Designing a minibinder against a Staphylococcus aureus sortase domain

The surface that the binder covers on this sortase domain-containing protein from Staphylococcus aureus is built from beta strands, flanked by helical segments and loops. It offers backbone groups for hydrogen bonding and a mixture of nonpolar and charged side chains.

Target sequence: MCIRDSHNTILYGHHVGDNTMFDVLEDYLKQSFYEKHKIIEFDNKYGKYQLQVFSAYKTTTKDNYIRTDFENDQDYQQFLDETKRKSVINSDVNVTVKDKIMTLSTCEDAYSETTKRIVVVAKIIKVS

Starting minibinder, 71 residues: RPPRRRHWFYAVFLAEDEDDDDRIRLFGFDFEADMDPDDFEAIERRFEELYRRMRRQFGGRGRFSFFFARP

Predicted complex (target, then binder):
């Protein structure tokens, strides 16, 4: 697995002057966009995956969304529940503690007083 | 002074197909480097090299973003 054996693989995108690069994450905050893009295709040298998006939300750097490993299933379940609760989109994707997830986040701008982050979370399914 | 550590880095490119607005694709590349995972400028320079290679493969089409995983 390209992303080691963590429950949550977190990818941070840089927020630089090309706004079109971050428009996709922001678009996921709209239900209509999510309905047309429930699956993100993900390919690497290890195979092909489907990222089944189940949560999209805005938050701040003070939110503890950057957790990658958990003490036990109860801890992970609480994190999954909170992730679903924060979402502004409704999804019927079934996510359990047996699943691994991927988190796509805009990166913190060290020189900005704004702490807004766009976070998109998906269940990882290997297809080949 | 601690020994130099090699770190795993993971770059992900977003490619948009101009002919299919419903398709969102990510391509992941992992690599091992003696590079500080908190040195975003070094990571960005490495990503720009990969970006130019990927853009050539797509014939100059698509938009690319990068993401990386923290070790």
């Amino acid at each position: 697995m390209c992303i080691r054996d963590s429950h949550n693989t977190i990818l941070y995108g840089h927020h630089v002057g090309d706004n079109t690069m971050f428009d996709v994450l922001e678009d996921y905050l709209k239900q209509s966009f999510y309905e047309k893009h429930k699956i993100i295709e993900f390919d690497n040298k290890y195979g092909k995956y489907q990222l089944q998006v189940f949560s999209a939300y805005k938050t701040t750097t003070k939110d503890n969304y950057i957790r990658t490993d958990f003490e036990n299933d109860q801890d992970y379940q609480q994190f999954l529940d909170e992730t679903k609760r924060k979402s502004v989109i409704n999804s019927d994707v079934n996510v359990t503690v047996k699943d691994k997830i991927m988190t796509l986040s805009t990166c913190e701008d060290a020189y900005s007083e704004t702490t807004k982050r766009i976070v998109v979370v998906a269940k990882i399914i290997k297809v080949s | 002074r601690p020994p130099r550590r090699r770190h795993w880095f993971y770059a992900v490119f977003l490619a948009e197909d101009e002919d299919d607005d419903d398709r969102i694709r990510l391509f992941g590349f992992d690599f091992e480097a003696d590079m500080d995972p908190d040195d975003f400028e070094a990571i960005e320079r490495r990503f720009e090299e990969l970006y130019r290679r990927m853009r050539r493969q797509f014939g100059g089409r698509g938009r690319f973003s990068f993401f990386f995983a923290r070790p």

All structures here are generated by a model, and the effects on binding are predicted from them, not measured.

At the start, the binder's second strand pairs with target E41 and D43 through the backbones of I24, L26 and G28. On its third strand, F67 lies against target L11, Y12, G13 and L25. Each candidate carries substitutions in the binder and is compared with the working design, the best one so far.

1. The first candidate changes R to S at position 23, I to A at position 24 and S to A at position 65. Scored against the starting design, its predicted binding is worse. Before the change, binder R23 forms a salt bridge from a loop to target E41, I24 rests among target Y28, F33, H37 and I40, and S65 meets target M21. The candidate cannot be placed reliably on the target. Shorter side chains probably give up useful contacts, but their effects cannot be separated.

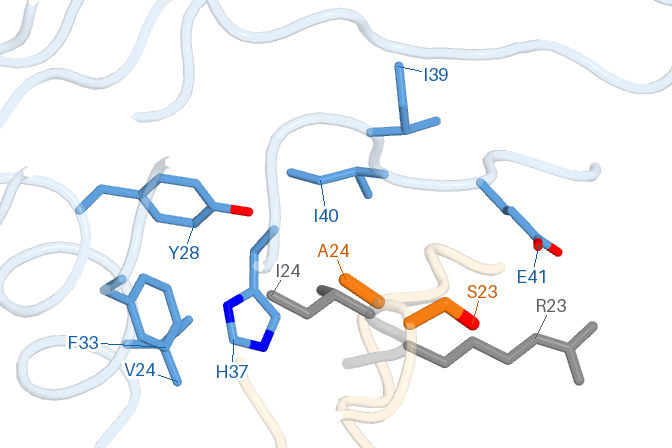
R to S at position 23 and I to A at position 24 near target Y28, I40 and E41, with old side chains gray, new ones orange and target residues blue. In every panel, a dashed line is a polar contact in that particular model; the text follows the consensus of the predictions, so the two can differ.

2. Next comes F to L at position 40, in the binder's helix. The modeled complex suggests that binding is essentially unchanged. Phenylalanine leans on target H14, whereas leucine finds no lasting partner, so this aromatic contact appears dispensable. The starting design is retained.

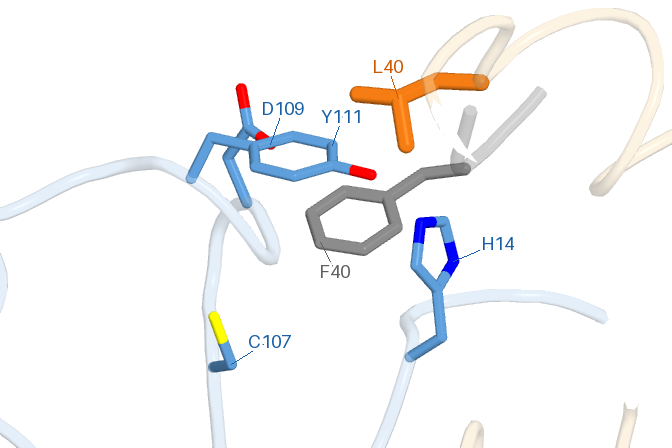
F to L at position 40, with target H14, C107, D109 and Y111.

3. On the third strand, consider F to H at position 68. From what the model says, this likely enhances binding. Both residues make a backbone hydrogen bond with target Y12 and lie against target H14, where a smaller, polar ring may be the better neighbor. Elsewhere, binder F47 gains contact with target H14 and V16, while binder V12 leaves target L11 and F42. This becomes the working design.

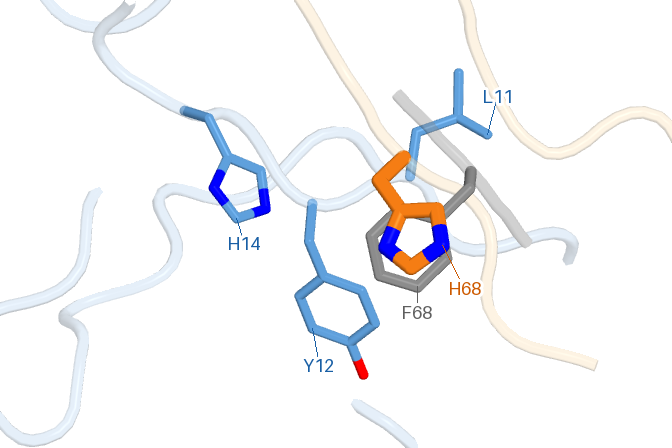
F to H at position 68, with target L11, Y12 and H14.

4. The same strand now receives F to L at position 64. The complex is predicted to hold together less tightly than that of the working design. Phenylalanine grazes target M21 and F22, and leucine only M21. Binder R63 gains a salt bridge to target D27, but binder R70 loses a backbone hydrogen bond to target R4. These small changes do not clearly explain the result.

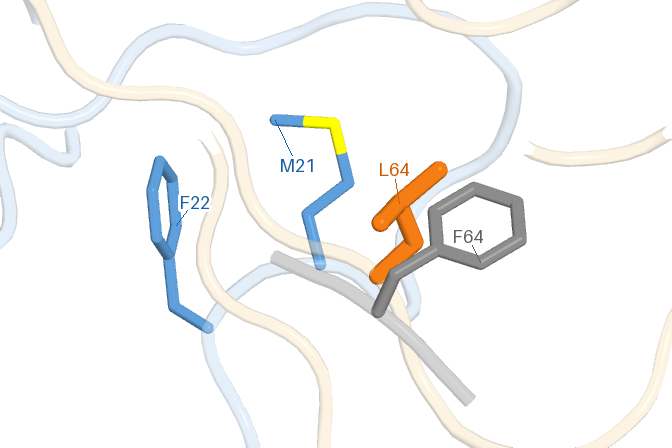
F to L at position 64, beside target M21 and F22.

5. This candidate combines F to L at position 64, F to R at position 66 and F to L at position 67. It is expected to bind less tightly. Binder F67 fills a largely nonpolar site formed by target L11, Y12, G13, V24, L25 and L104; in the shifted complex, leucine meets target M21 instead. Position 66 also loses its backbone hydrogen bond to target H14. Both losses plausibly matter, although the substitution at 64 is unfavorable even alone.

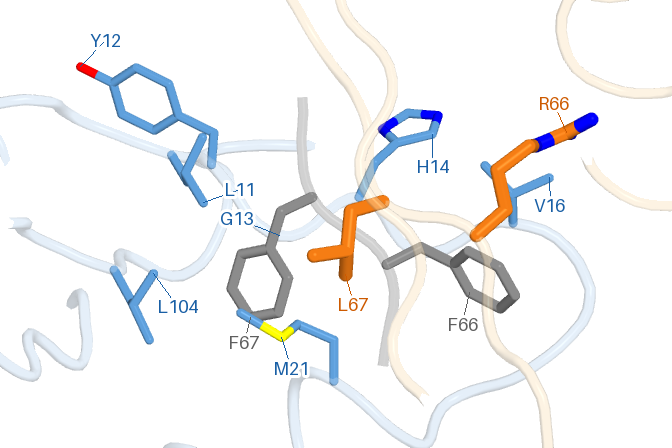
F to R at position 66 and F to L at position 67, with target L11, H14, M21 and L104.

6. Take D to N at position 22, R to K at position 23 and Y to E at position 51. The predicted grip on the target loosens. In the binder's loop, N22 contacts target K36 and K23 preserves the salt bridge to target E41. In the helix, glutamate loses tyrosine's contact with target V16 and its hydrogen bond to target D18, and the binder shifts. An acid probably suits neither a nonpolar valine nor another acid.

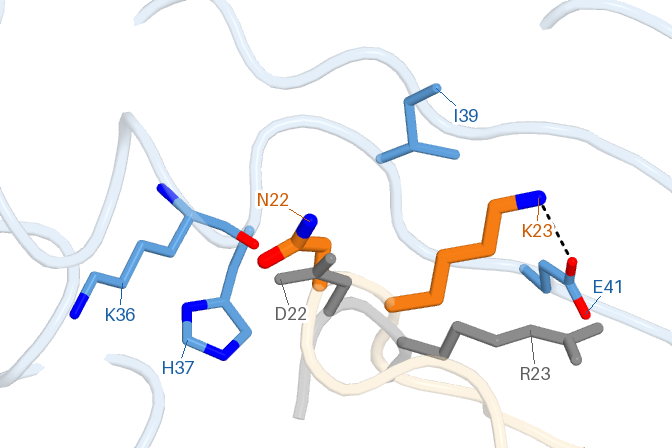
D to N at position 22 and R to K at position 23, with target K36, H37 and E41.

7. Here the substitutions are R to I at position 23, L to H at position 26 and F to L at position 47. Against the working design, computed binding is judged far worse. The original residues engage target E41, target F42 and M102, and target H14 and V16, respectively. No trustworthy arrangement emerges for the candidate. Putting polar histidine against a nonpolar patch while removing a salt bridge may destabilize the strand pairing.

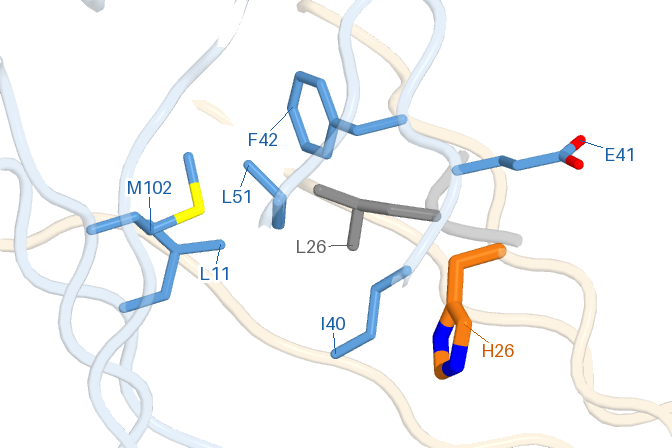
L to H at position 26, with target I40, F42 and M102.

8. Now I to W at position 24 accompanies Y to H at position 51 and F to L at position 67. Modeling suggests that binding loosens greatly. The substitutions touch three separate contact areas, around target I40, V16 and L11, and the new contacts are unknown because the binder's placement is uncertain. Tryptophan may be too bulky for its site, and the other replacements too small for theirs.

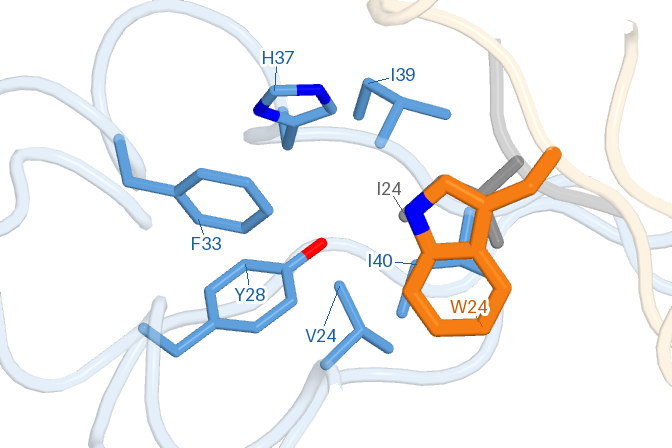
I to W at position 24, with target Y28, F33, H37 and I40.

9. The third strand takes R to M at position 63, F to D at position 64 and F to V at position 67. According to the model, this likely diminishes binding. Methionine gives up contact with target F22, aspartate sits near the like charge of target D18, and valine reaches only target I10 and L11. The binder moves, and its H68 loses the backbone bond to target Y12. Repulsion and poorer filling may both contribute.

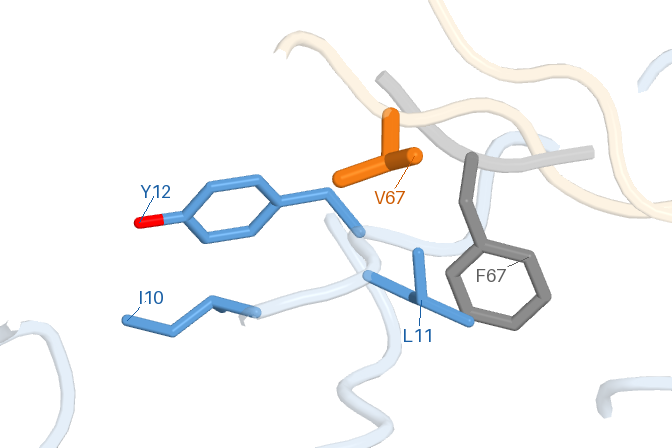
F to V at position 67 near target I10, L11 and Y12, with the old binder overlaid on the new pose.

10. On the second strand, consider F to L at position 29. This candidate is predicted to bind less tightly than the working design. Neither side chain touches the target consistently, so direct contacts offer no explanation. Contacts change elsewhere, including the loss of binder F47 against target H14, which suggests that the ring may support the binder's own structure.

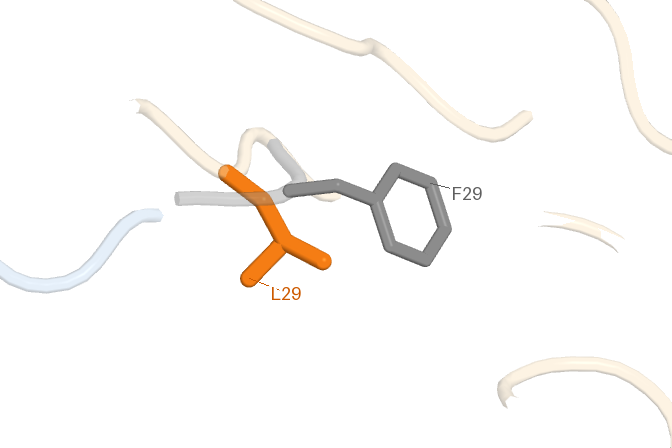
F to L at position 29, with no target residue near enough to draw.

11. This candidate carries E to Q at position 16, D to P at position 21 and A to E at position 42. It is expected to bind more tightly. On the first strand, Q16 newly brushes target V24, F33 and H37; in the loop, P21 just reaches target H37; in the helix, E42 has no stable partner. Elsewhere, binder V12 regains target L11 and binder D30 hydrogen bonds to target Y46. The benefit may be indirect, perhaps through a stiffer loop, and cannot be assigned to one substitution. All three enter the working design.

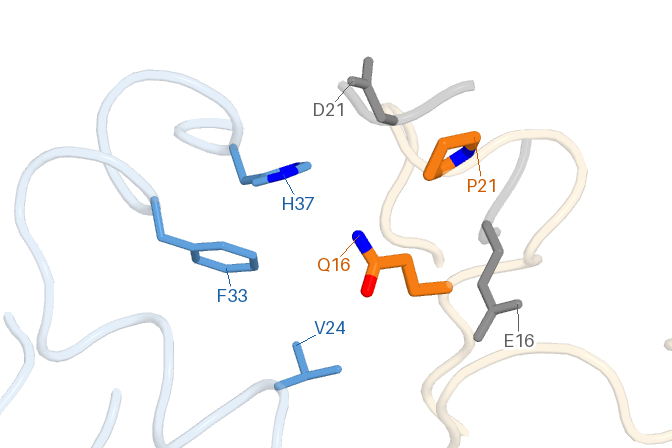
E to Q at position 16 and D to P at position 21, with target V24, F33 and H37.

12. Next are E to D at position 44, F to L at position 64 and H to Y at position 68. The modeled grip weakens. In the working design, H68 now also hydrogen bonds to target H14. Tyrosine keeps the packing and backbone pairing but loses that bond, although binder D44 gains one to the same histidine. Since leucine at 64 is already suspect, tyrosine cannot take all the blame.

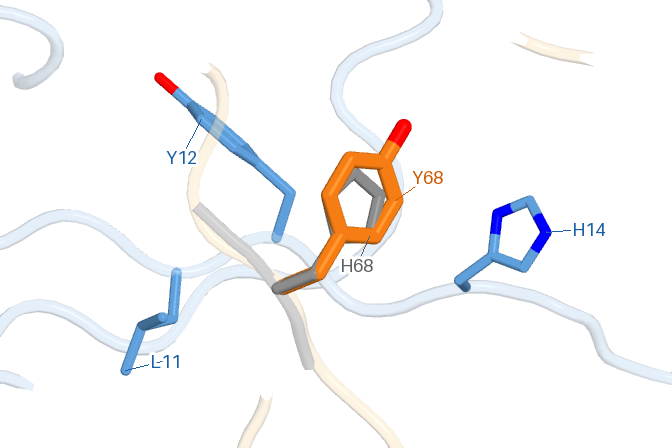
H to Y at position 68, with target L11, Y12 and H14.

13. The single substitution S to Q at position 65 follows. Its predicted binding is judged worse than the working design's. Serine hydrogen bonds to the backbone of target M21 and sits against target F22. Glutamine loses both interactions and only skims target G13, H14, D23 and V24. Although also polar, it is probably too long for this spot.

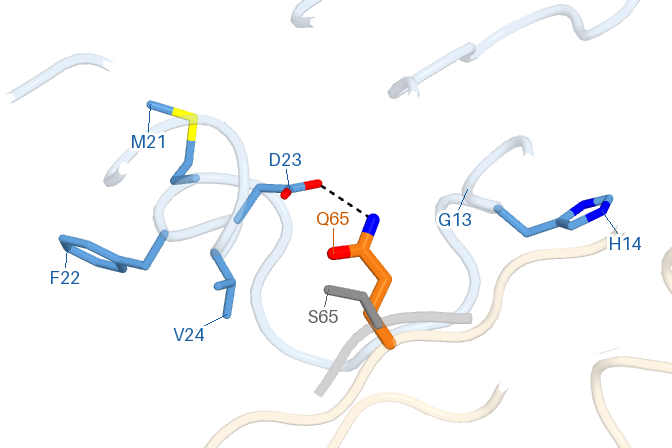
S to Q at position 65, with target M21, F22, D23 and V24.

14. Now take W to M at position 8, Q to I at position 16 and H to N at position 68. The modeled complex points to looser binding. The first two reduce already faint contacts, with target M1 and with target F33 and H37. Asparagine retains the backbone bond to target Y12 but neither packs against nor bonds to target H14. This is consistent with histidine being useful as both a ring and a polar group.

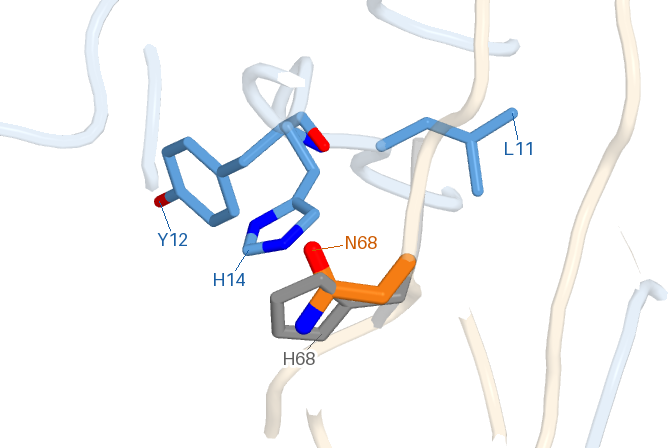
H to N at position 68, with target L11, Y12 and H14.

15. This candidate has Y to W at position 10, Y to V at position 51 and F to T at position 67. From what the model says, binding likely falls sharply. The binder shifts: its W10 meets target M1 in place of I3 and L11, and its V51 loses target V16, D18 and M21. Threonine at 67 hydrogen bonds to the backbone of target Y12, apparently poor compensation for a broadly packed aromatic ring.

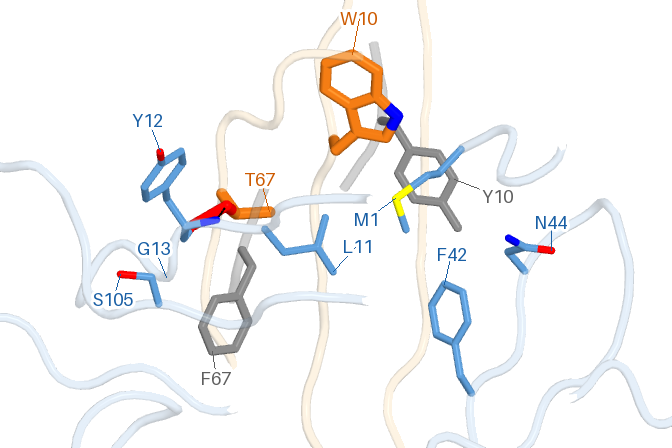
Y to W at position 10 and F to T at position 67, with target M1, L11, Y12 and G13.

16. Consider V to F at position 12, F to I at position 66 and A to R at position 69. The complex is predicted to be tighter than that of the working design. Binder F12 reaches target F42 as well as L11, and I66 keeps the backbone bond to target H14. Where alanine hardly reaches the surface, R69 lies along target M1, R4, T9 and L11. Added packing seems to outweigh the like charge of target R4, though no substitution is tested alone. All three are carried forward.

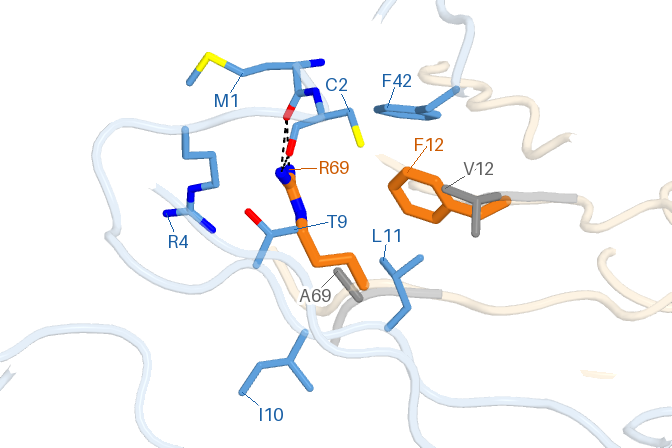
V to F at position 12 and A to R at position 69, with target M1, R4, L11 and F42.

17. Here D to G at position 22 joins G to S at position 62 and S to Q at position 65. The binder is expected to bind much less tightly. Contacts at 22 and 62 stay faint or absent. Glutamine leaves target F22 and hydrogen bonds to target D23 and the backbone of V24, so new hydrogen bonds do not guarantee a gain. Adding and removing glycine may also disturb the binder's backbone.

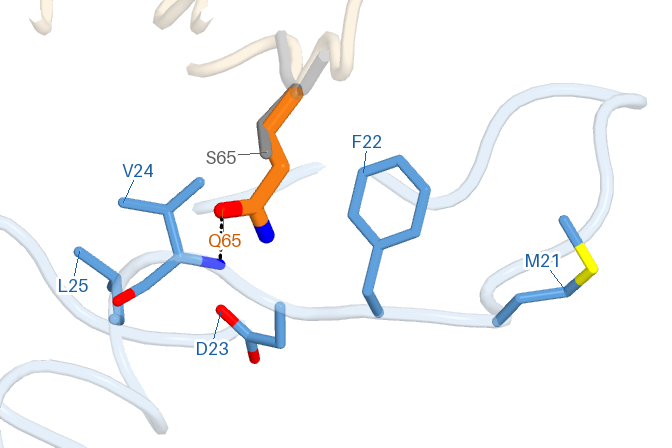
S to Q at position 65, with target F22, D23 and V24.

18. Take D to H at position 22, R to Y at position 63 and R to L at position 69. The predicted grip loosens greatly. Binder R63 packs against target D23 and V24 and forms a salt bridge with target D27; in the shifted complex, tyrosine meets target H15, M21 and F22 instead. Binder H22 contacts target K36, but L69 has no lasting contact. Losing the reach of both arginines and the salt bridge is a plausible cause.

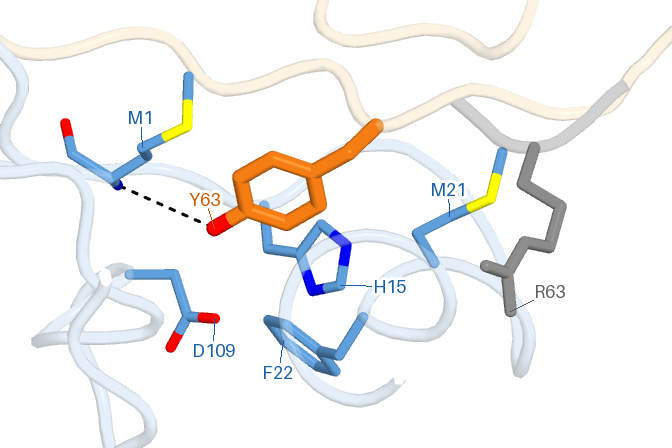
R to Y at position 63 near target H15, M21 and F22, with the old binder overlaid on the new pose.

The best design overall is candidate 16, which also carries the substitutions of candidates 3 and 11. Its predicted binding is far better than that of the starting design, and its interface is modeled with confidence.

Final sequence: RPPRRRHWFYAFFLAQDEDDPDRIRLFGFDFEADMDPDDFEEIERRFEELYRRMRRQFGGRGRFSIFHRRP

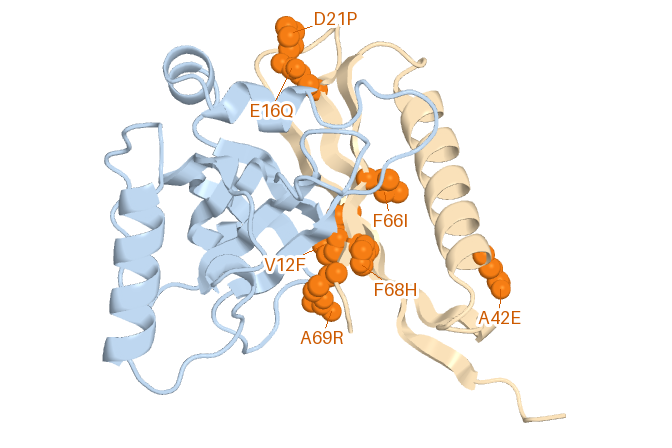
The final complex, with the target pale blue, the binder pale orange and side chains that differ from the start as orange spheres.

The predictions favor a binder that pairs with two stretches of target backbone: binder positions 24, 26 and 28 with target E41 and D43, and binder positions 66 and 68 with target H14 and Y12. Around this frame they favor nonpolar packing, with phenylalanine at 67 and 12 near target L11, aliphatic residues at 24 and 26, and aromatic residues at 47 and 51 against target H14 and V16. The preferred polar residues are histidine at 68, a small serine at 65, positive charges at 23 and 63 facing target E41 and D27, and a long arginine at 69. Many of these preferences are inferred from grouped substitutions.

The predictions argue against shrinking binder F67 or Y51, lengthening serine 65 to glutamine, and placing acids near target D18. They also favor keeping phenylalanine at binder positions 29 and 64, where leucine weakens predicted binding even though the rings have little or no contact with the target.